Engineer: The target is a PilZ domain-containing protein from Desulfoluna: MLDTILVKEDLQAFITCPSCHRVKEQDVSTFMGVECHVKIRCRCSCGHSFHVQLERRQFLRKDVSLPVVCKIEERGYRLSGTVTDLSQSGLRVRLVTSVPLEVGMRVDLSFHLDDRDHSLVEKFGTIRSISDLEVGMAFDSTQHYGKLGLYIEFH
The starting nanobody, numbered sequentially along its chain, is: QVQLVESGGGLVQAGGSLRLSCAASGRTFSDYDMGWFRQAPGKERDIVAAISRSGDITYYADSVKGRFTISRDNAKNTVYLQMNSLKPEDTAVYYCNANRPGGGGLRSATSWGQGTQVTVSS

Modelled complex:
């Protein structure tokens, strides 16, 4: 059976060797990224190798106000708007202009974070909800390495 | 901060092998967890493999498990990715990543290389 370890909010995990029962407190931020679960291989100082599954609580949506450009290649749209909330799994955009959109359309997203460096983020998303000018999107990948991952975690 | 330079990419036939290297400079390499990421055209950059600073913890994406091996040599300040049984879907730019988690009075830090192209022909 694959042991599951709950990761603390500071991205520390207590990993117990199943052979010698030593416990190691390990910073697992490198392995988790923004994923809710991941399987890692560990080698204990006693020589035993084993796998564990790391799990953590998914981040809540954060309220933001970030200008964004949405490109929808299949329709030739280039739309301006504001990211109004942001999470590990997706975001919500308030568009400036109402256009014909459908759930399932792929969107190329380009926006700058409001961090110190105004870091550029370029991600693909898929439209999941549309209400007037408000468009909810899921990221096509929840792997958020670099500035976006840090922003979601610590902003 | 650490500076990273990837090498070892190229063109290879499906079923072939390549070994990528990432040389680190500028800071203590042994303080960093290391990773390999890849980005195919029209796709986001995805993790391929990662290894802890002491080498005792590793991770592989399901798509490469059993075919790719990450390793590090702290004496040479180098991380490697051995890629066997290559498939056309492994075609991407491969990036080296160095990550120092915060704690113990140290700030977290991350660095990226400029990437090396791997192309797998069918």
């Amino acid at each position: 059976m694959l042991d599951t370890i709950l990761v603390k909010e500071d991205l520390q995990a207590f990993i117990t060797c199943p052979s010698c029962h030593r416990v190691k407190e390990q910073d697992v931020s490198t392995f988790m990224g923004v994923e809710c679960h991941v399987k890692i291989r560990c080698r204990c100082s006693c020589g035993h190798s084993f796998h564990v599954q790391l799990e953590r609580r998914q981040f809540l949506r954060k309220d933001v106000s970030l200008p964004v450009v949405c490109k929808i290649e299949e329709r030739g749209y280039r739309l301006s708007g504001t990211v109004t909330d942001l999470s590990q799994s997706g975001l919500r955009v308030r568009l400036v202009t109402s256009v014909p959109l459908e759930v399932g359309m792929r969107v190329d997203l380009s926006f700058h974070l409001d961090d110190r460096d105004h870091s550029l983020v370029e991600k693909f998303g898929t439209i999941r909800s549309i209400s007037d000018l408000e468009v909810g999107m899921a990221f096509d990948s929840t792997q958020h390495y670099g500035k976006l991952g840090l922003y979601i975690e610590f902003h | 901060q650490v500076q990273l330079v990837e090498s070892g990419g190229g063109l290879v036939q499906a079923g072939g092998s390549l070994r990528l290297s990432c040389a680190a400079s500028g800071r203590t390499f042994s303080d960093y967890d290391m990773g390999w990421f890849r980005q195919a055209p029209g796709k986001e950059r995805d993790i391929v493999a990662a290894i802890s600073r002491s080498g005792d913890i590793t991770y592989y994406a399901d798509s490469v498990k059993g075919r790719f091996t990450i390793s590090r040599d702290n004496a040479k300040n180098t991380v490697y990715l051995q890629m066997n049984s290559l498939k056309p879907e492994d075609t991407a730019v491969y990036y080296c990543n160095a990550n120092r988690p915060g704690g113990g009075g140290l700030r977290s830090a991350t660095s990226w290389g400029q990437g090396t192209q791997v192309t797998v022909s069918s």

Analyst: All structures and binding effects here are computed rather than measured, and could be mistaken.

Engineer: If T58->W/Y59->R were made, would you expect a stronger or weaker binder?

Analyst: Much weaker, by prediction. In the starting design's CDR2, T58 makes a backbone-to-backbone hydrogen bond with target R41, and Y59 rests against target F31 and V38. The variant has no reliable placement. Arginine may suit that greasy patch poorly, or tryptophan may disturb the backbone pairing, but I can't separate the two. The start remains the working design.

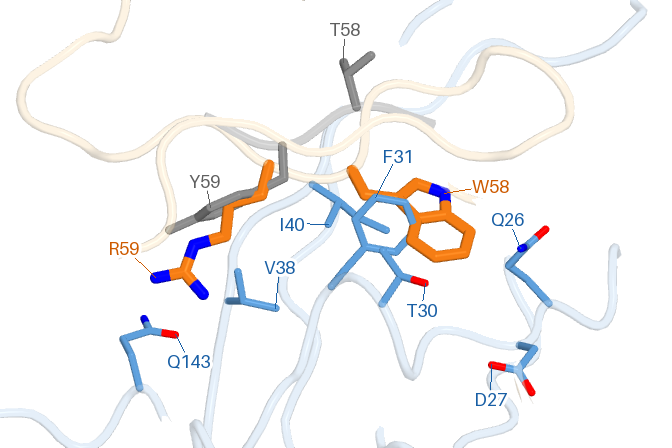
T58->W/Y59->R laid onto the earlier pose near target F31, V38 and I40, with old side chains gray, new ones orange and target residues blue. Throughout, dashed lines are the polar contacts of just the one model drawn; the text follows the consensus of the predictions, so the two can differ.

Engineer: Is D33->G/T58->R/G102->D harmful or helpful?

Analyst: Very harmful, the predictions suggest. D33 in CDR1 hydrogen-bonds to target T30, and glycine has no side chain to do that. G102 in CDR3 grazes target D27, so aspartate there could bring like charges together. T58, which pairs with target R41, changes too. With no dependable model of the complex these are only suspects, and none of the edits stays.

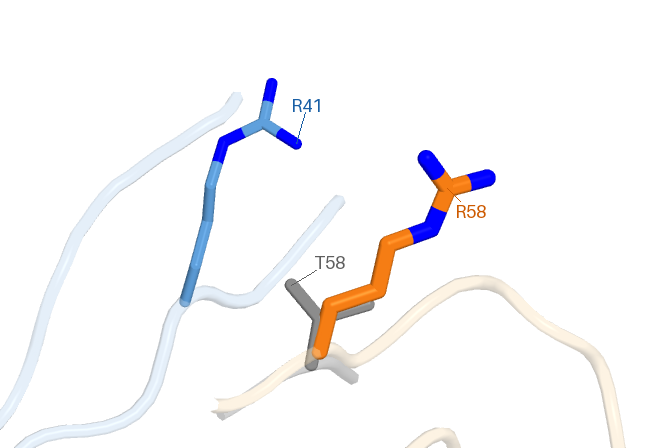
T58->R laid onto the earlier pose beside target R41.

Engineer: Rate I57->R/N99->S: helps, hurts, or neutral?

Analyst: It is predicted to hurt badly. I57 in CDR2 nestles among target Q26, F31 and I40, while N99 in CDR3 hydrogen-bonds to target T30. The variant finds no convincing fit. A long, charged side chain in a largely hydrophobic spot is a plausible cause, though the shorter serine might also fail to reach T30. Both edits are dropped.

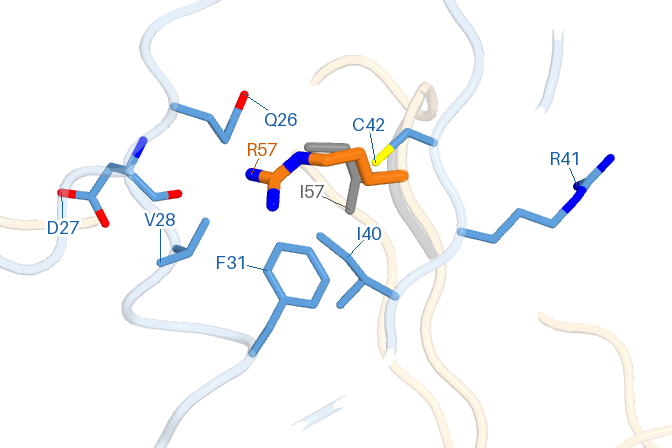
I57->R laid onto the earlier pose among target Q26, F31, I40 and C42.

Engineer: Tell me what I57->T does to affinity for the target.

Analyst: It lowers the predicted affinity. The binder settles differently, with threonine still against target Q26, F31 and I40 and now hydrogen-bonded to Q26. I infer that the new bond doesn't make up for losing some of isoleucine's nonpolar bulk. I57 stays.

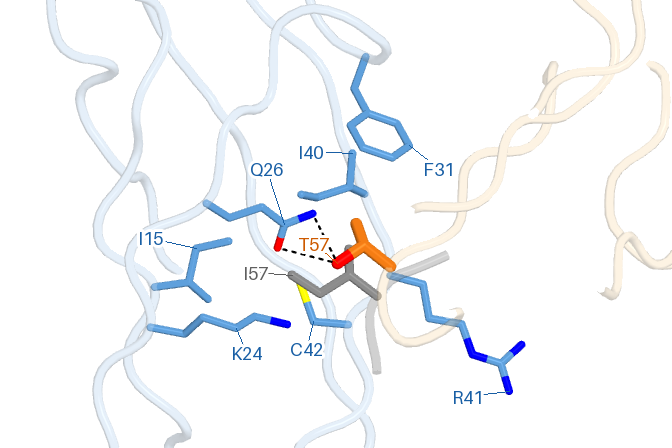
I57->T with target Q26, F31 and I40.

Engineer: Would A109->G give a stronger or weaker binder?

Analyst: Stronger, as modelled. Neither alanine nor glycine at this CDR3 position has a lasting contact with the target. However, the binder repositions, and its L106 comes to rest on target L11. Glycine allows more backbone conformations, so the benefit may come indirectly from the loop's shape. This becomes the working design.

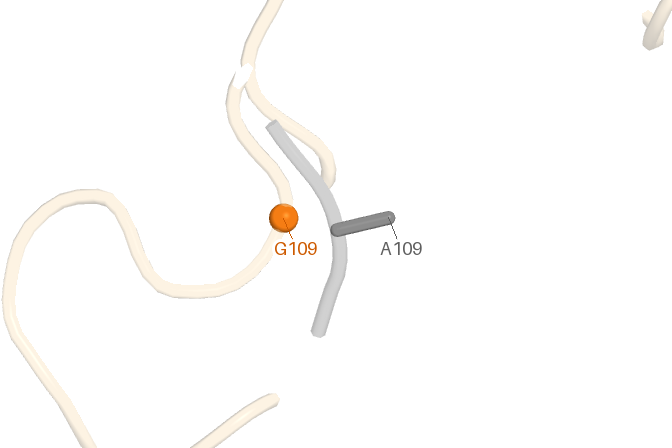
A109->G, with no target residue close enough to be drawn.

Engineer: Is D33->N/Y59->T/R100->S helpful or harmful?

Analyst: Helpful, according to the predictions. The binder's seating changes again. In CDR2, T59 keeps the tyrosine's contacts with target F31 and V38, adds I40, and hydrogen-bonds to the backbone of K39. N33 bonds to the backbone of target D27, where D33 bonded to T30. S100 in CDR3 just brushes target D27, whereas the arginine had no consistent partner.

Engineer: Does anything else change?

Analyst: Framework residues E44 and D46 now lie against target V34, with D46 also bonding to its backbone. The binder's G102 loses a backbone hydrogen bond to target D27, and L106 leaves target L11. Compact threonine may let CDR2 sit closer to the target strand, and neutral asparagine may be more comfortable near acidic D27, but neither edit is isolated. All three join the working design.

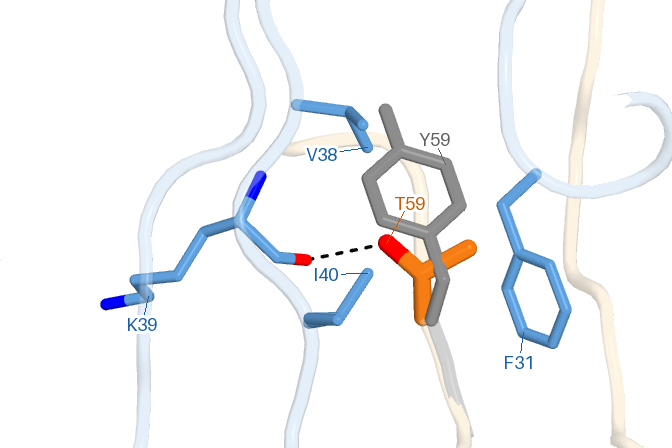
Y59->T with target F31, V38, K39 and I40, the old binder laid onto the new pose.

Engineer: Does A50->L/N99->S/L106->I help, hurt, or make no difference?

Analyst: It hurts greatly in the predictions. A50 in CDR2 sits against T30 and F31 in the target's helix, where leucine may simply be too big. N99's hydrogen bond to target T30 is also at risk, while L106 has no regular partner in the working design. The variant can't be placed reliably, so the cause is open and the edits are discarded.

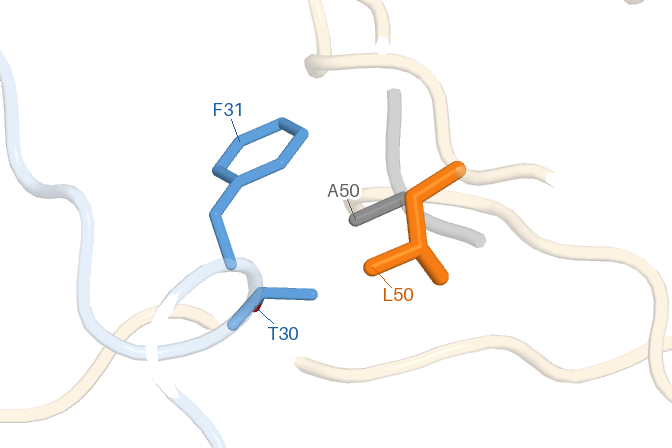
A50->L beside target T30 and F31.

Engineer: What does I51->S/I57->T/L106->V do to affinity?

Analyst: It sharply lowers the computed affinity, and no credible complex emerges. I57 now touches target C42 as well as Q26, F31 and I40, and threonine was already unfavorable there on its own. I51 in CDR2 only skims target F31, but serine might weaken its support of the loop. L106 has no evident contact to lose. The working design stands.

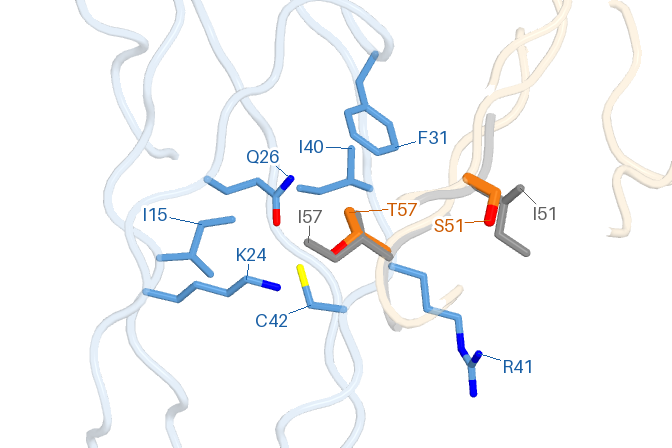
I51->S/I57->T near target Q26, F31, I40 and C42.

Engineer: With I51->V/S52->D/S54->F, would you call the binder stronger or weaker?

Analyst: Neither; it is predicted to be comparable to before. All three lie in CDR2. V51 skims target F31 as isoleucine did, and F54 reaches target K24 only lightly, like the serine. D52 leans on target F31, where S52 merely brushed F31 and Q26, but the binder's D56 loses its salt bridge to K24. The gain and loss may cancel, or both may be minor. These edits aren't carried forward.

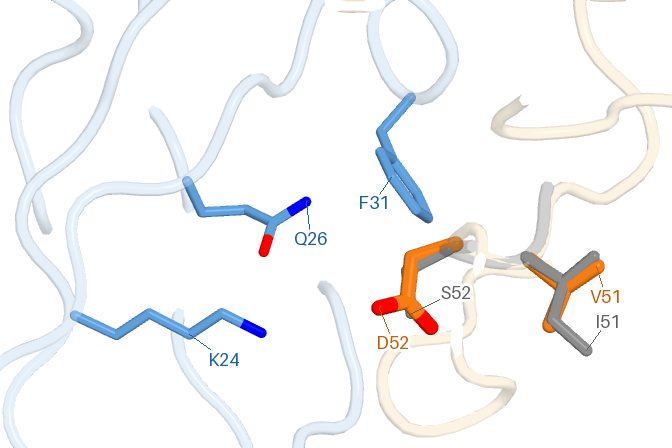
I51->V/S52->D near target K24, Q26 and F31.

Engineer: Is N99->I harmful or helpful?

Analyst: Very harmful, going by the prediction. Asparagine hydrogen-bonds to target T30, and with isoleucine there is no trustworthy pose. This edit stands alone, so the effect is its own. Isoleucine can't make that bond, and its branched, nonpolar bulk may also fit poorly against the helix; I can't say which matters more. N99 stays.

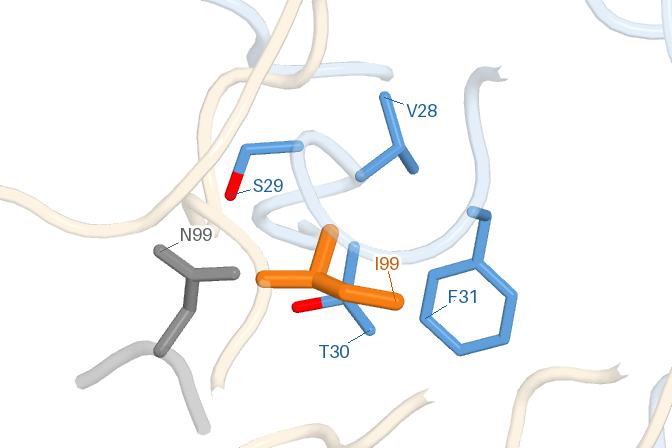
N99->I laid onto the earlier pose beside target S29, T30 and F31.

Engineer: Rate D56->Y/L106->R: helps, hurts, or neutral?

Analyst: It is expected to hurt a great deal. D56 in CDR2 forms a salt bridge with target K24, lies against target R43 and pairs with its backbone. Tyrosine removes the charge and adds a large ring. Since the salt bridge disappeared earlier without an overall penalty, crowding of the backbone pairing is worth suspecting. Arginine at 106 could contribute too, although leucine has no settled contact. The variant's placement is unresolved, and neither edit is kept.

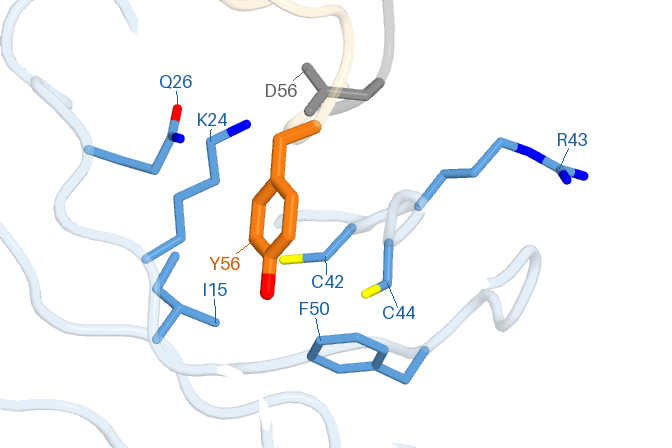
D56->Y near target K24, C42 and R43.

Engineer: Tell me what P101->K/S108->G does to affinity.

Analyst: It raises the predicted affinity. Both positions are in CDR3. K101 only grazes target D27, as proline did, and G108 lightly touches target T126 and R128, where serine had no steady partner. Those contacts hardly explain the gain. Removing a proline and adding a glycine could both free the loop to fit better, and lysine's charge may suit D27, but that is inference. The pair enters the working design.

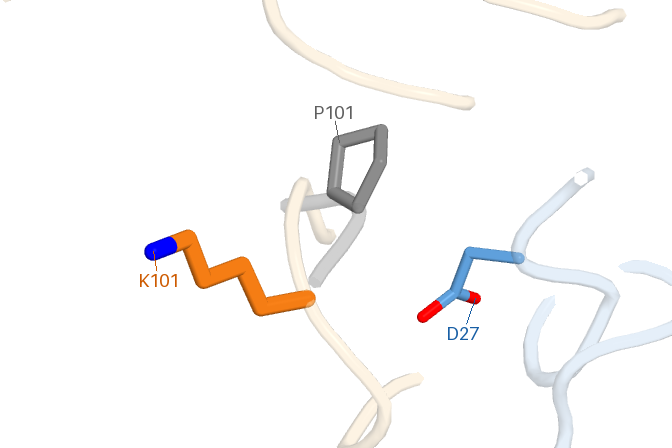
P101->K beside target D27, the old binder laid onto the new pose.

Engineer: If N99->G/G105->S were made, would you expect stronger or weaker binding?

Analyst: Neither; the prediction is about level. In the current working design, N99 only brushes target D27, S29 and T30, and glycine keeps the light touch on the last two. S105 in CDR3 loses glycine's faint contact with S29 and T30. Meanwhile target T30 gains contact with the binder's N33 and loses it with A50. So asparagine seems dispensable at 99 in this setting, at least when the replacement is small. The working design is unchanged.

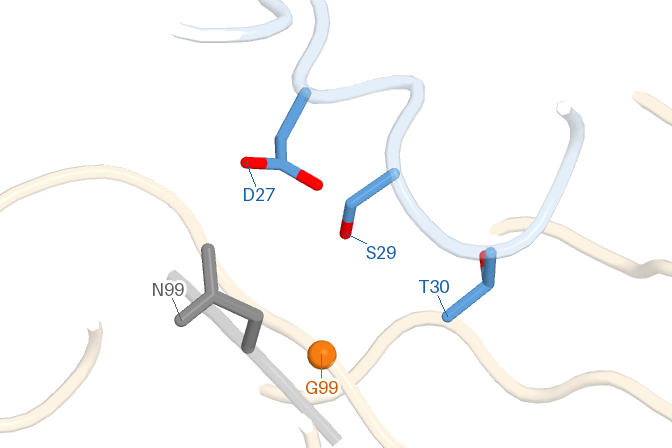
N99->G near target D27, S29 and T30.

Engineer: Is I51->W/G109->N harmful or helpful?

Analyst: Harmful, as computed. Tryptophan skims target F31 just as isoleucine did, so its size buys no evident contact. N109 loses glycine's slight touch on target T126, and the binder's N33 no longer rests on F31. The large ring may distort CDR2, or asparagine may undo the freedom glycine gave CDR3. Both are left out.

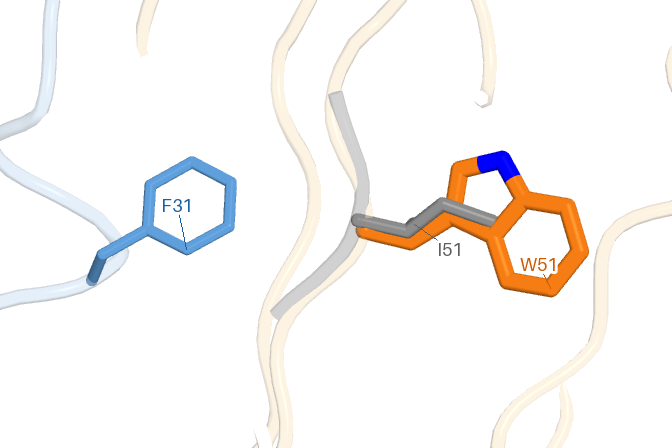
I51->W beside target F31.

Engineer: Does D31->L/N99->G/G105->S help, hurt, or come out neutral?

Analyst: Neutral, by prediction. Position 31 in CDR1 stays clear of the target with either side chain. G99 brushes target D27, S29 and T30 as asparagine did, while S105 trades S29 and T30 for a faint touch on target L11. K101 gains contact with target Q12 and a salt bridge to E25. N33 moves from target F31 to T30, and A50 loses T30. The new salt bridge brings no net gain, and the edits aren't adopted.

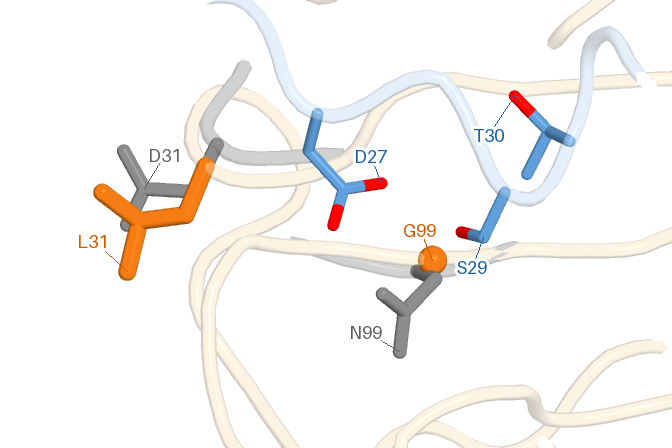
D31->L/N99->G, shown with target D27, S29 and T30.

Engineer: Which design is best overall?

Analyst: The working design, carrying D33->N/Y59->T/R100->S/P101->K/S108->G/A109->G. It is predicted to bind far better than the start, with a confidently modelled interface. Its sequence is: QVQLVESGGGLVQAGGSLRLSCAASGRTFSDYNMGWFRQAPGKERDIVAAISRSGDITTYADSVKGRFTISRDNAKNTVYLQMNSLKPEDTAVYYCNANSKGGGGLRGGTSWGQGTQVTVSS

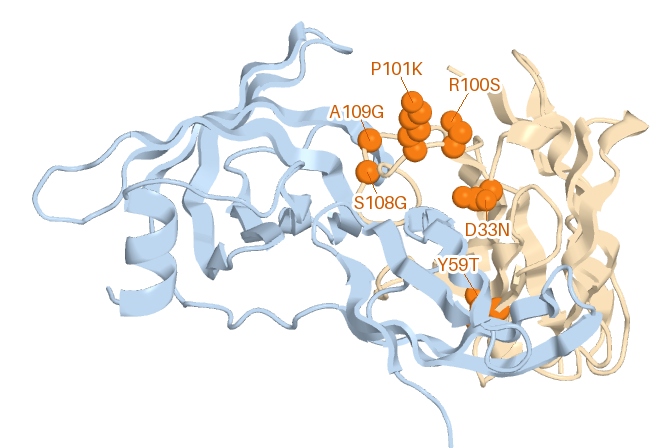
The whole final complex, with the target pale blue, the binder pale orange and side chains that differ from the start as orange spheres.

Engineer: So what does this target want from a binder?

Analyst: The predictions favor a CDR2 that runs along the target's strand and covers the hydrophobic patch around target F31 and I40. D56 and T58 pair their backbones with target R43 and R41, and D56 adds a salt bridge to K24. Position 57 prefers hydrophobic isoleucine to threonine. A compact threonine at 59 can both touch the patch and bond to the backbone of target K39. Small A50 and framework I47 also lie against target F31, while framework E44 and D46 meet target V34.

At 33, asparagine offers a neutral hydrogen-bonding group to the backbone of target D27. CDR3 is favored with glycines at 108 and 109, and binds largely through backbone hydrogen bonds: G102 to target D27, G104 to S29, and L106 and R107 to R128. L106 also covers target G33 and V34, and R107 lies on target L11.

The clearest things to avoid are a smaller polar residue at 57 and a branched hydrophobic one at 99, where asparagine or, in the later design, glycine is tolerated. Bulky replacements at 50, 51, 56 and 58, and arginine at 57 or 59, also look risky, though they appear only alongside other edits.